# Reading a Binder Interface, Mutation by Mutation

## The surface we are covering

Let's start with the target's surface. Our binder lies across a patch built from the edges of several strands and the loops between them. Along the strands run I68, T69, I70 and Y71, then H77 through L82. Around them sit loops carrying F26 and D27, G48 to G51, L64 to P67, N73, and, at one edge, T162 to I164 with K205. So it is a mixed surface: greasy side chains, many small polar ones, exposed backbone and a few charges.

The target is a DUF3823 domain-containing protein from Prevotellaceae: MKKLFYHILFASLLVTGFASCGYDNFDEPESMLSGNVQYNGQNMQLQGSGGSIQLQAYQTGYELKSPITIYVNQDGHFSARLFNGHYKLVTKDNNGPWVNNRDTIEVDIKGNTEVNIPVTPYFLLSDYNCTLSGNRLTASFKIQQIVTPATLSYATICIGRTSIVDEQNNAFQIRLNASALTMGANSFSFTLTDEQKKAISGAAKLTARVGLRTVDADKSVYTHIVTLAE

The binder is a 76-residue minibinder, and it begins as: MFEIEIYDKDGNLVSKIVRDELNEADDYYYADGKITDLDGNEYPFTVYVRRRGDKYVIIGYSFENLDDYEVKVKKI

A model of the two together, with the target as the first chain:
């Protein structure tokens, strides 16, 4: 009785398996690898446009020697569909607003798997506030240095028309030289130019971020995104 | 040749890659594409493929918010 039940169940699973595999000449990965790029358990806020921040996955104990690229979004989250197996994960070489580190994190993927990737940023931004009232744009933020020595290059106030906003994808930006920046609290106020007003005219929503570029890295670190009230 | 279709959770087609040609790396092939959301934001999409005999195996893929999408692969 139990053996007959298992044979019937086994045959049903085989039929399901055939329907999912053979017709299209493709085998597909079933597992989701996901996680966050973090400092001290907090997600990094990043340039989200253009695939700018990447991880690399190397499958060990398999024929694959070249890495699989994993894209990281502006909130530091990443996801990939991979076969079960043993992988080494690493940030792309010299990529991101953090100290370059090619030490890998090993992960066994067996079903859906979550792993976080720790990084050490040169700087962080906090206490972000941004308002637009009439033609007056006000931005405030706090700069914290994490790595010493490190040299600021500039900050960028980015105003966008979508949920993805950074110094590569925006309606307009205002560049602030390092000489205008202070460790700790910063506050700036601007009257929008006619060109800037035109760039945001008719937008369904407006978004804002500030990016901070260090000389030491290829990308800025960012504030969280803010939706502006008009 | 194959075709890769990406659908949102509502079943709308949001991206299609029709590749009669793959980019070659050391031990796999890959195809690049973009996903455009309803707000017009573009996200990179890369799929990695190996040849195993006369079959293709999708060895992995990545893009932002992957769990909001469904990926279908069709032989052409």
């Amino acid at each position: 009785m139990k053996k007959l039940f298992y044979h019937i169940l086994f045959a049903s699973l085989l039929v399901t398996g055939f329907a999912s595999c053979g017709y299209d000449n493709f085998d597909e990965p079933e597992s989701m690898l996901s996680g966050n790029v973090q400092y001290n358990g907090q997600n990094m806020q990043l340039q989200g446009s253009g695939g700018s921040i990447q991880l690399q996955a190397y499958q060990t104990g398999y024929e694959l020697k070249s890495p699989i690229t994993i894209y990281v979004n502006q909130d530091g989250h990443f996801s990939a569909r991979l076969f079960n197996g043993h992988y080494k994960l690493v940030t792309k070489d010299n990529n991101g607003p953090w100290v370059n580190n090619r030490d890998t994190i090993e992960v066994d993927i067996k079903g859906n798997t979550e792993v976080n990737i720790p990084v050490t940023p040169y700087f962080l931004l906090s206490d972000y506030n941004c308002t637009l009232s009439g033609n007056r744009l006000t931005a405030s933020f706090k700069i914290q240095q994490i790595v010493t020595p490190a040299t600021l290059s500039y900050a960028t106030i980015c105003i966008g028309r979508t949920s993805i906003v950074d110094e590569q994808n925006n309606a307009f930006q205002i560049r602030l030289n390092a000489s205008a920046l202070t460790m700790g609290a910063n506050s700036f106020s601007f009257t929008l130019t006619d060109e800037q007003k035109k760039a945001i005219s008719g937008a369904a929503k407006l978004t804002a971020r500030v990016g901070l570029r260090t000389v030491d890295a290829d990308k800025s670190v960012y504030t969280h995104i803010v939706t502006l009230a008009e | 040749m194959f075709e890769i279709e990406i659908y949102d959770k509502d079943g709308n087609l949001v991206s299609k890659i029709v590749r009669d040609e793959l980019n070659e790396a050391d031990d796999y092939y890959y195809a690049d594409g973009k996903i455009t959301d309803l707000d017009g934001n573009e996200y990179p999409f890369t799929v990695y493929v190996r040849r195993r005999g006369d079959k293709y195996v999708i060895i992995g893929y990545s893009f932002e918010n992957l769990d909001d999408y469904e990926v279908k692969v069709k032989k052409i």

In this starting design, the binder's Y48 and S62 lie along the target's central strands, its Y28 reaches the L64 to P67 loop, and its D39 pairs with K205. A caution: the complexes and the binding outcomes here are all computed from models, not measured.

Each mutant is compared with the incumbent, the best design so far.

## D39E

Predicted binding change for D39E: an increase, and a large one. This mutant becomes the incumbent.

Residue 39 sits in a binder loop, facing the edge of the target. As aspartate, it forms a salt bridge with the target's K205. As glutamate, it keeps that bridge and also lies against T162 and S163, hydrogen bonding to S163's side chain and backbone. The likely reason is length: glutamate carries the same charge on a longer arm. Nearby, the binder's N41 also picks up a hydrogen bond to the target's N169.

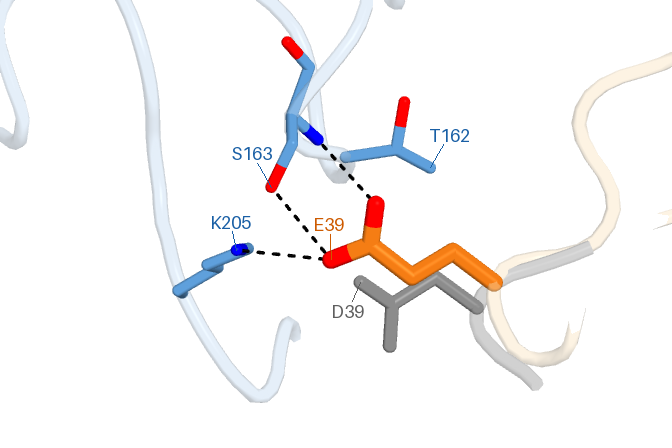
D39E on the binder, with the old side chain in gray, the new one in orange, and the target's T162, S163 and K205 in blue. In every panel, a dashed line is a polar contact in that particular model; some don't hold up in repeat predictions, and the text doesn't count them.

## A25E + D27I + K74L

By the model's reckoning, this triple mutant is a weaker binder than the incumbent, so the incumbent stays.

Two of the mutations are in a binder loop near the target's L64 to S66. E25 gains a hydrogen bond to S66, where alanine had little contact. I27 still rests against L64, but loses the aspartate's hydrogen bond to K65's backbone, and an isoleucine side chain cannot replace it. On the last strand, L74 now leans on the target's Y23. The binder's Y28 also loses its contact with P67. With three mutations at once, we can't assign the blame.

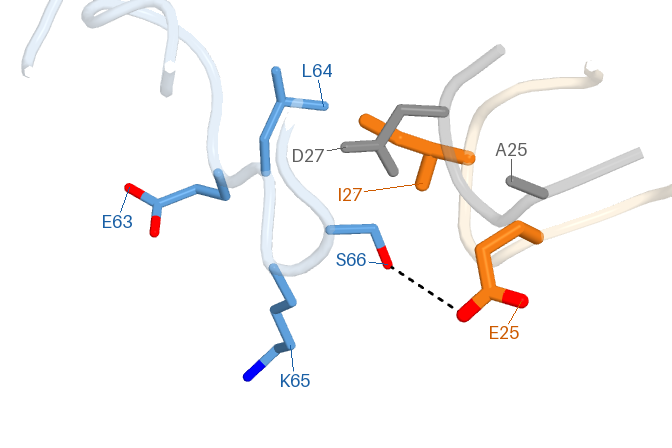
The binder's A25E and D27I beside the target's E63, L64, K65 and S66.

## Y61I

Basically, Y61I pushes predicted binding downward. The incumbent stays.

Residue 61 is on the binder's fifth strand, beside the target's R81. Both side chains lie against R81, and the backbone-to-backbone hydrogen bond survives. What goes is the aromatic ring, and my inference is that isoleucine covers the arginine less well. There are losses further off too: the binder's Y48 gives up its hydrogen bond to T69's side chain, and Y28 its contact with P67.

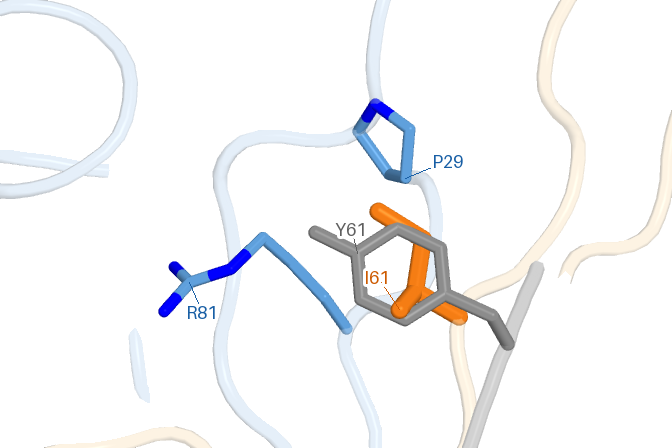
Y61I on the binder, with the target's P29 and R81.

## E64T

Predicted binding change for E64T: an increase. This mutant is the new incumbent.

Residue 64 is in a binder loop over the target's Y71, V72 and N73. The glutamate touches all three, while the shorter threonine touches only N73. So the gain doesn't come from more contact at this position. The glutamate's charge has no polar partner here, and removing it may be what helps. Meanwhile the binder's D67 settles against M32 and S79, and its backbone hydrogen bonds to S79.

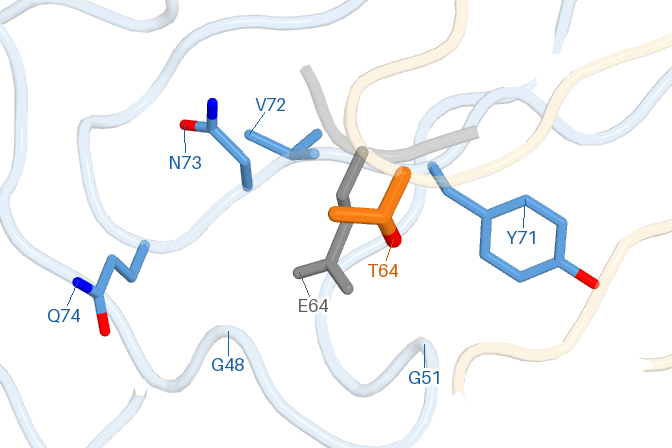
E64T on the binder, with the target's G48, G51, Y71, V72, N73 and Q74.

## Y28M + Y48H + V57Q

By the model's reckoning, this triple mutant is a stronger binder than the incumbent. All three mutations are carried forward.

On the third strand, M28 gives up the tyrosine's hydrogen bond to P67's backbone but lies against the target's L64 and S66. On the fourth, H48 keeps the hydrogen bond to T69's backbone and rests on I68 and T69, losing only the bond to T69's side chain. On the fifth, Q57 leaves F83, leans on F26, and hydrogen bonds to D27's backbone, which valine's side chain can't do.

The whole binder also shifts. E39 loses its contacts with T162 and S163, while N41 gains a hydrogen bond to S163's backbone, D32 one to Y71, and D26 one to S66. This mutant alone can't tell us which mutation matters.

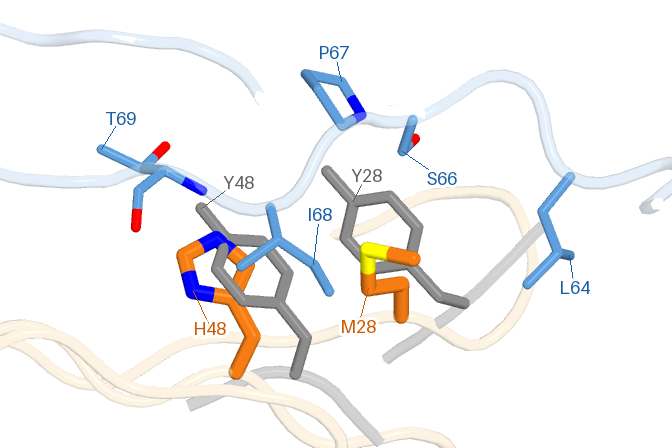
The binder's Y28M and Y48H, with the target's L64, S66, P67, I68 and T69.

## R52Q

Basically, R52Q pushes predicted binding downward. The incumbent keeps its arginine.

R52, on the binder's fourth strand, lies along the target's F26. Glutamine is shorter, and it has no lasting contact with the target, so lost cover over that ring is a plausible reason. The binder shifts as well: E39 regains T162 and S163, but N41 loses S163 and D32 loses Y71.

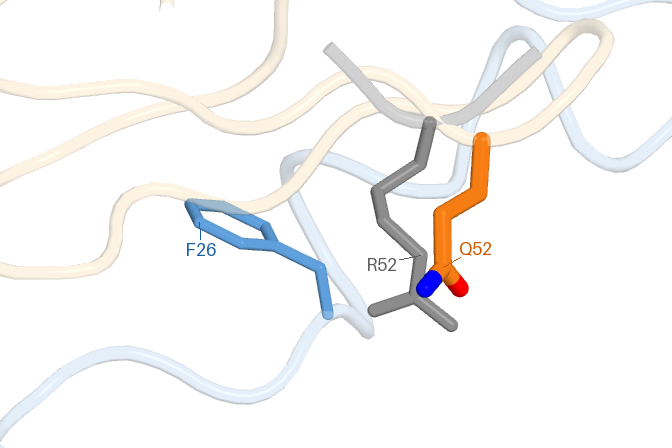
R52Q on the binder, with the target's F26.

## H48Y

Predicted binding change for H48Y: a decrease. Histidine stays.

This puts back the original tyrosine in the middle of the interface. Locally it looks fine: Y48 touches I68, hydrogen bonds to T69's backbone, and adds a bond to T69's side chain. So the contacts at this position don't explain the result. What we do see is a shifted binder, in which D32 loses its hydrogen bond to Y71 and N41 its bond to S163's backbone.

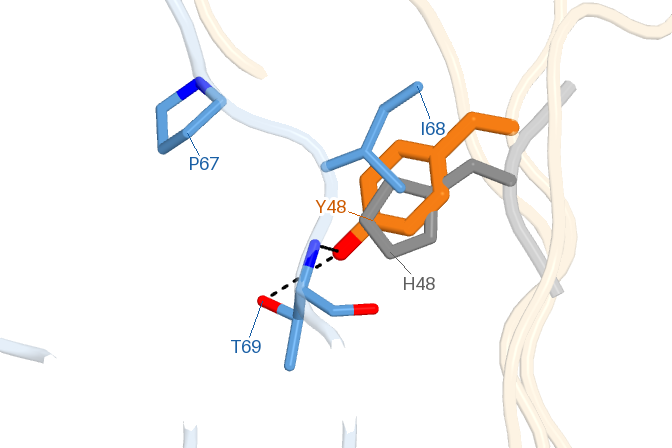
H48Y on the binder, with the target's P67, I68 and T69.

## K72N

By the model's reckoning, the K72N mutant is as good a binder as the incumbent, which stays as it is.

Residue 72 is on the binder's last strand, and neither lysine nor asparagine holds any lasting contact with the target. Swapping a charged side chain for a neutral one out here plausibly matters little.

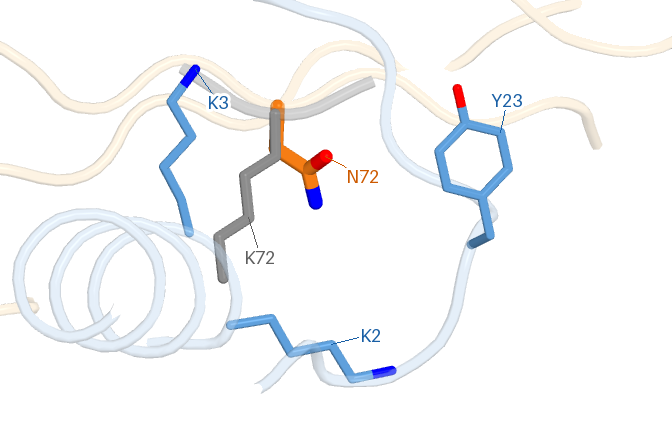
K72N on the binder, with the target's K2, K3 and Y23.

## Q57T

Basically, Q57T pushes predicted binding downward. Glutamine stays.

Q57 leans on the target's F26 and hydrogen bonds to D27's backbone. Threonine touches D27 and F83 instead, and that hydrogen bond is gone. Threonine is polar too, but shorter, so reach is the likely problem. The binder also shifts: D27 gains bonds to the backbone of K65 and S66, while D26, D32 and N41 each lose one.

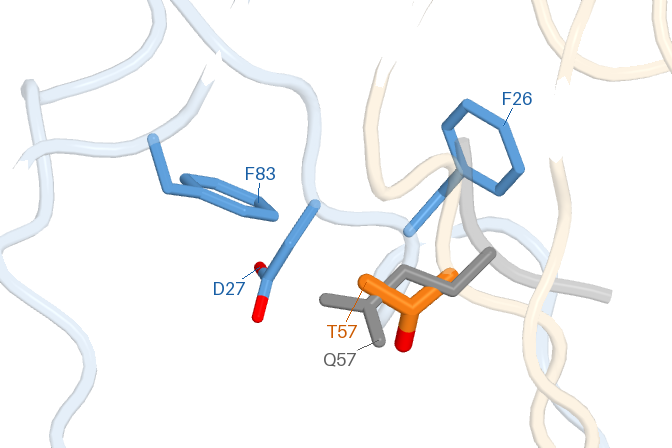
Q57T on the binder, with the target's F26, D27 and F83.

## E42K + R52W + L66I

Predicted binding change for E42K + R52W + L66I: none to speak of. The incumbent stays.

K42, on the fourth strand, only grazes the target's I164, as the glutamate did. W52 still covers F26, offering a broad ring in place of a long chain. In the loop, I66 loses L66's contact with H77 and F78. Elsewhere the binder's D68 drops its salt bridge with R81, while N65 gains a hydrogen bond to N73. Gains and losses may cancel, but we can't separate them.

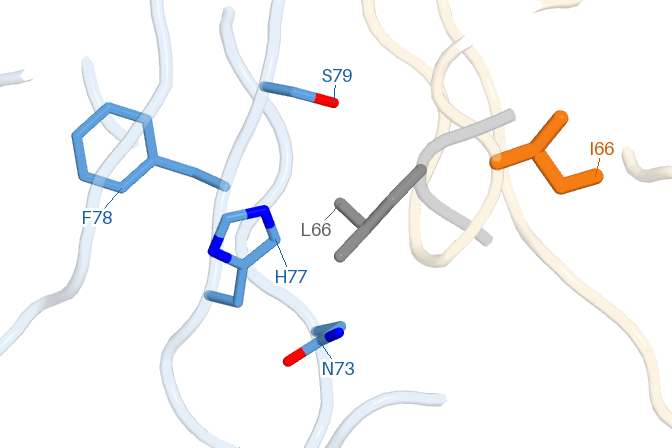
The binder's L66I, with the target's N73, H77, F78 and S79.

## G40N

By the model's reckoning, the G40N mutant is as good a binder as the incumbent, and glycine stays.

At the start of the fourth strand, either residue just brushes the target's T162. Asparagine brings a polar side chain but finds no hydrogen bond to the target, which fits the flat result.

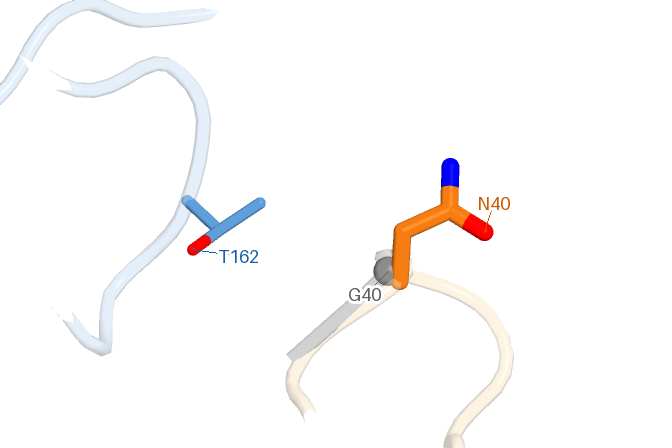
G40N on the binder, with the target's T162.

## V71S

Basically, V71S pushes predicted binding downward. Valine stays.

V71, on the last strand, is at the fringe, just reaching the target's E28; S71 just reaches R81. That doesn't explain the drop. Further away, D26 loses its bond to S66, T64's backbone loses its bond to N73, and L66 leaves H77, while D27 gains bonds to K65 and S66.

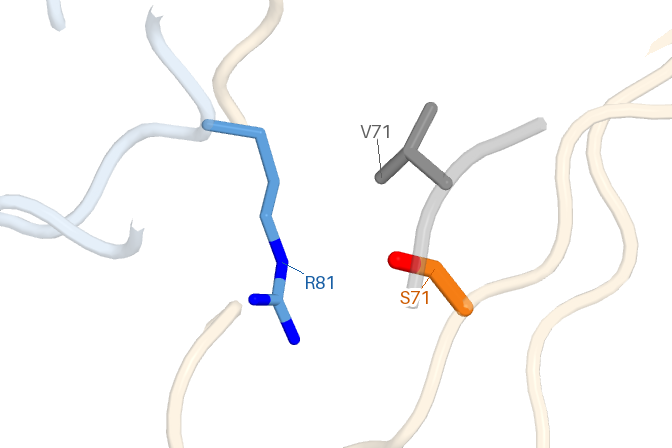
V71S, with the old binder laid onto the new pose, and the target's R81.

## T64E

Predicted binding change for T64E: a decrease. Threonine stays.

This reverses an earlier mutation, now in a changed setting. T64 touches the target's Y71 and N73, and its backbone hydrogen bonds to N73. E64 keeps only the contact with N73. Again the glutamate's charge finds no partner, which remains my best guess at the reason. The binder's D68 also loses its salt bridge with R81.

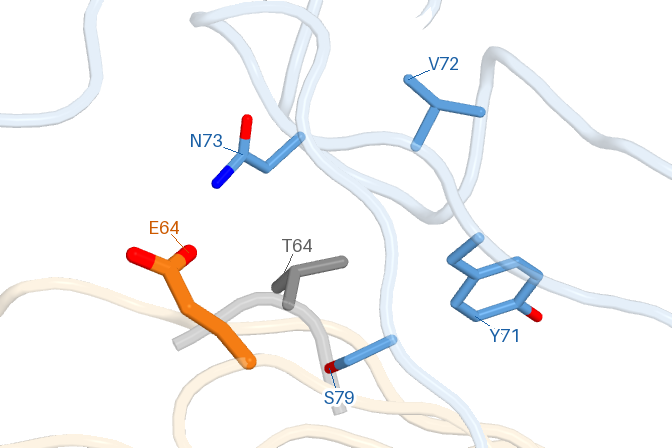
T64E on the binder, with the target's Y71, V72, N73 and S79.

## V71R

By the model's reckoning, the V71R mutant is a weaker binder than the incumbent. Valine stays again.

The long, charged arginine gets no further than valine did, just grazing E28. The local contacts don't explain the drop here either. At a distance, T64 loses Y71, L66 loses H77, and D68 loses its salt bridge with R81.

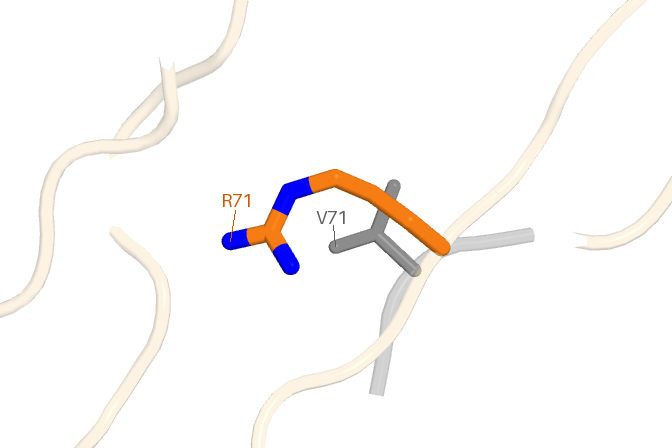
V71R on the binder, with no target residue close enough to be drawn.

## M28Y

Basically, M28Y pushes predicted binding nowhere. The incumbent keeps methionine.

M28 lies against the target's L64 and S66. Y28 trades L64 for P67 and regains the hydrogen bond to P67's backbone. One plausible reading is an even trade: greasy contact for a polar bond.

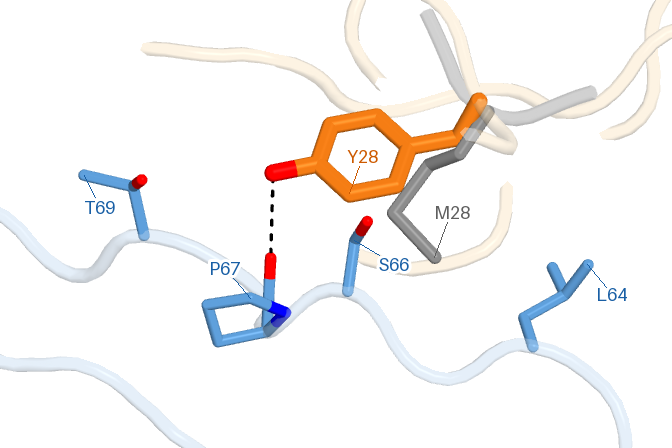
M28Y on the binder, with the target's L64, S66, P67 and T69.

## E39D + Q57V + S62T

Predicted binding change for E39D + Q57V + S62T: a decrease, and a large one. The incumbent stays.

D39 still brushes T162 but no longer K205. V57 loses the hydrogen bond to D27's backbone and most of the contact with F26. On the fifth strand, T62 still rests on I70 and A80 and bonds to S79's backbone, but loses serine's bond to Y71's backbone. Lost polar bonds may contribute, though the three mutations can't be ranked.

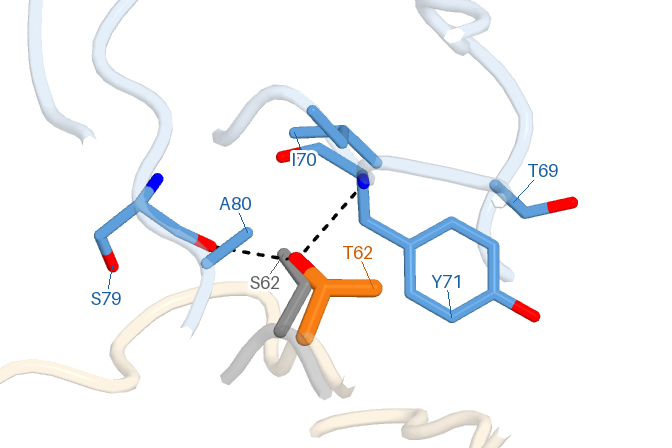
The binder's S62T, with the target's T69, I70, Y71, S79 and A80.

## D26S

By the model's reckoning, the D26S mutant is as good a binder as the incumbent, which stays.

D26, in a binder loop, hydrogen bonds to the target's S66; serine, being shorter, only grazes it. But the neighboring D27 now bonds to S66 and to K65's backbone, which may make up the loss.

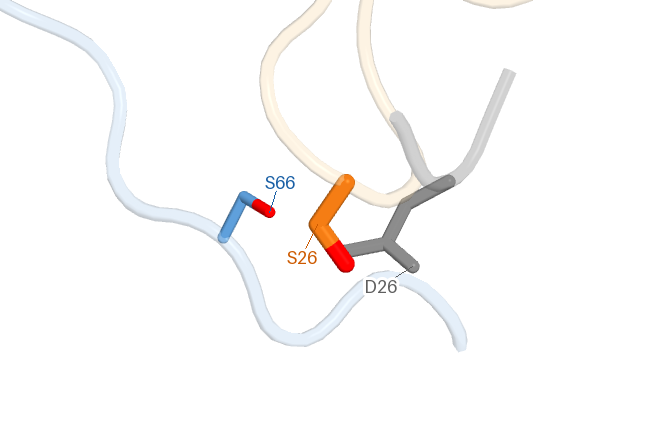
D26S, with the old binder laid onto the new pose, and the target's S66.

## The design we end with

The overall best is the incumbent carrying Y28M + D39E + Y48H + V57Q + E64T, predicted to bind far better than the starting design: MFEIEIYDKDGNLVSKIVRDELNEADDMYYADGKITDLEGNEYPFTVHVRRRGDKYQIIGYSFTNLDDYEVKVKKI

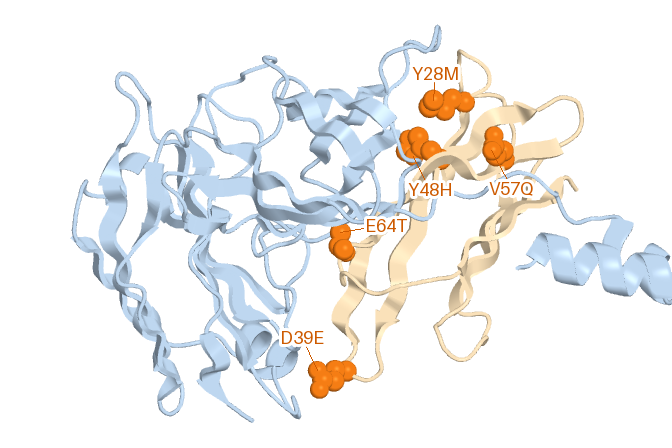
The whole final complex, with the target in pale blue, the binder in pale orange, and the side chains that differ from the start as orange spheres.

## What this target wants from a binder

The predictions favor a binder that covers the target's F26 and bonds to the backbone beside it. At binder position 57, that means a side chain with both reach and polarity: glutamine does better than threonine. At 52, arginine covers F26 and glutamine doesn't; tryptophan also covers it, but was tried only in company.

Over the central strands, histidine is favored over tyrosine at 48, for reasons the contacts don't show. Serine at 62 bonds to the backbone of Y71 and S79; threonine appears only in a mutant with other changes, so doubt remains. At 61, keep the aromatic ring against R81.

Near N73, position 64 prefers a small, uncharged threonine to glutamate, in both settings tried. Near K205, position 39 favors glutamate over aspartate in the starting design, though its contacts thin out once the binder shifts. Position 28 accepts methionine or tyrosine.

Avoid replacing V71 with serine or arginine, even though it hardly meets the target. Positions 26, 40 and 72 look forgiving for the single changes tried. And check the whole interface after each mutation, because distant contacts often move too.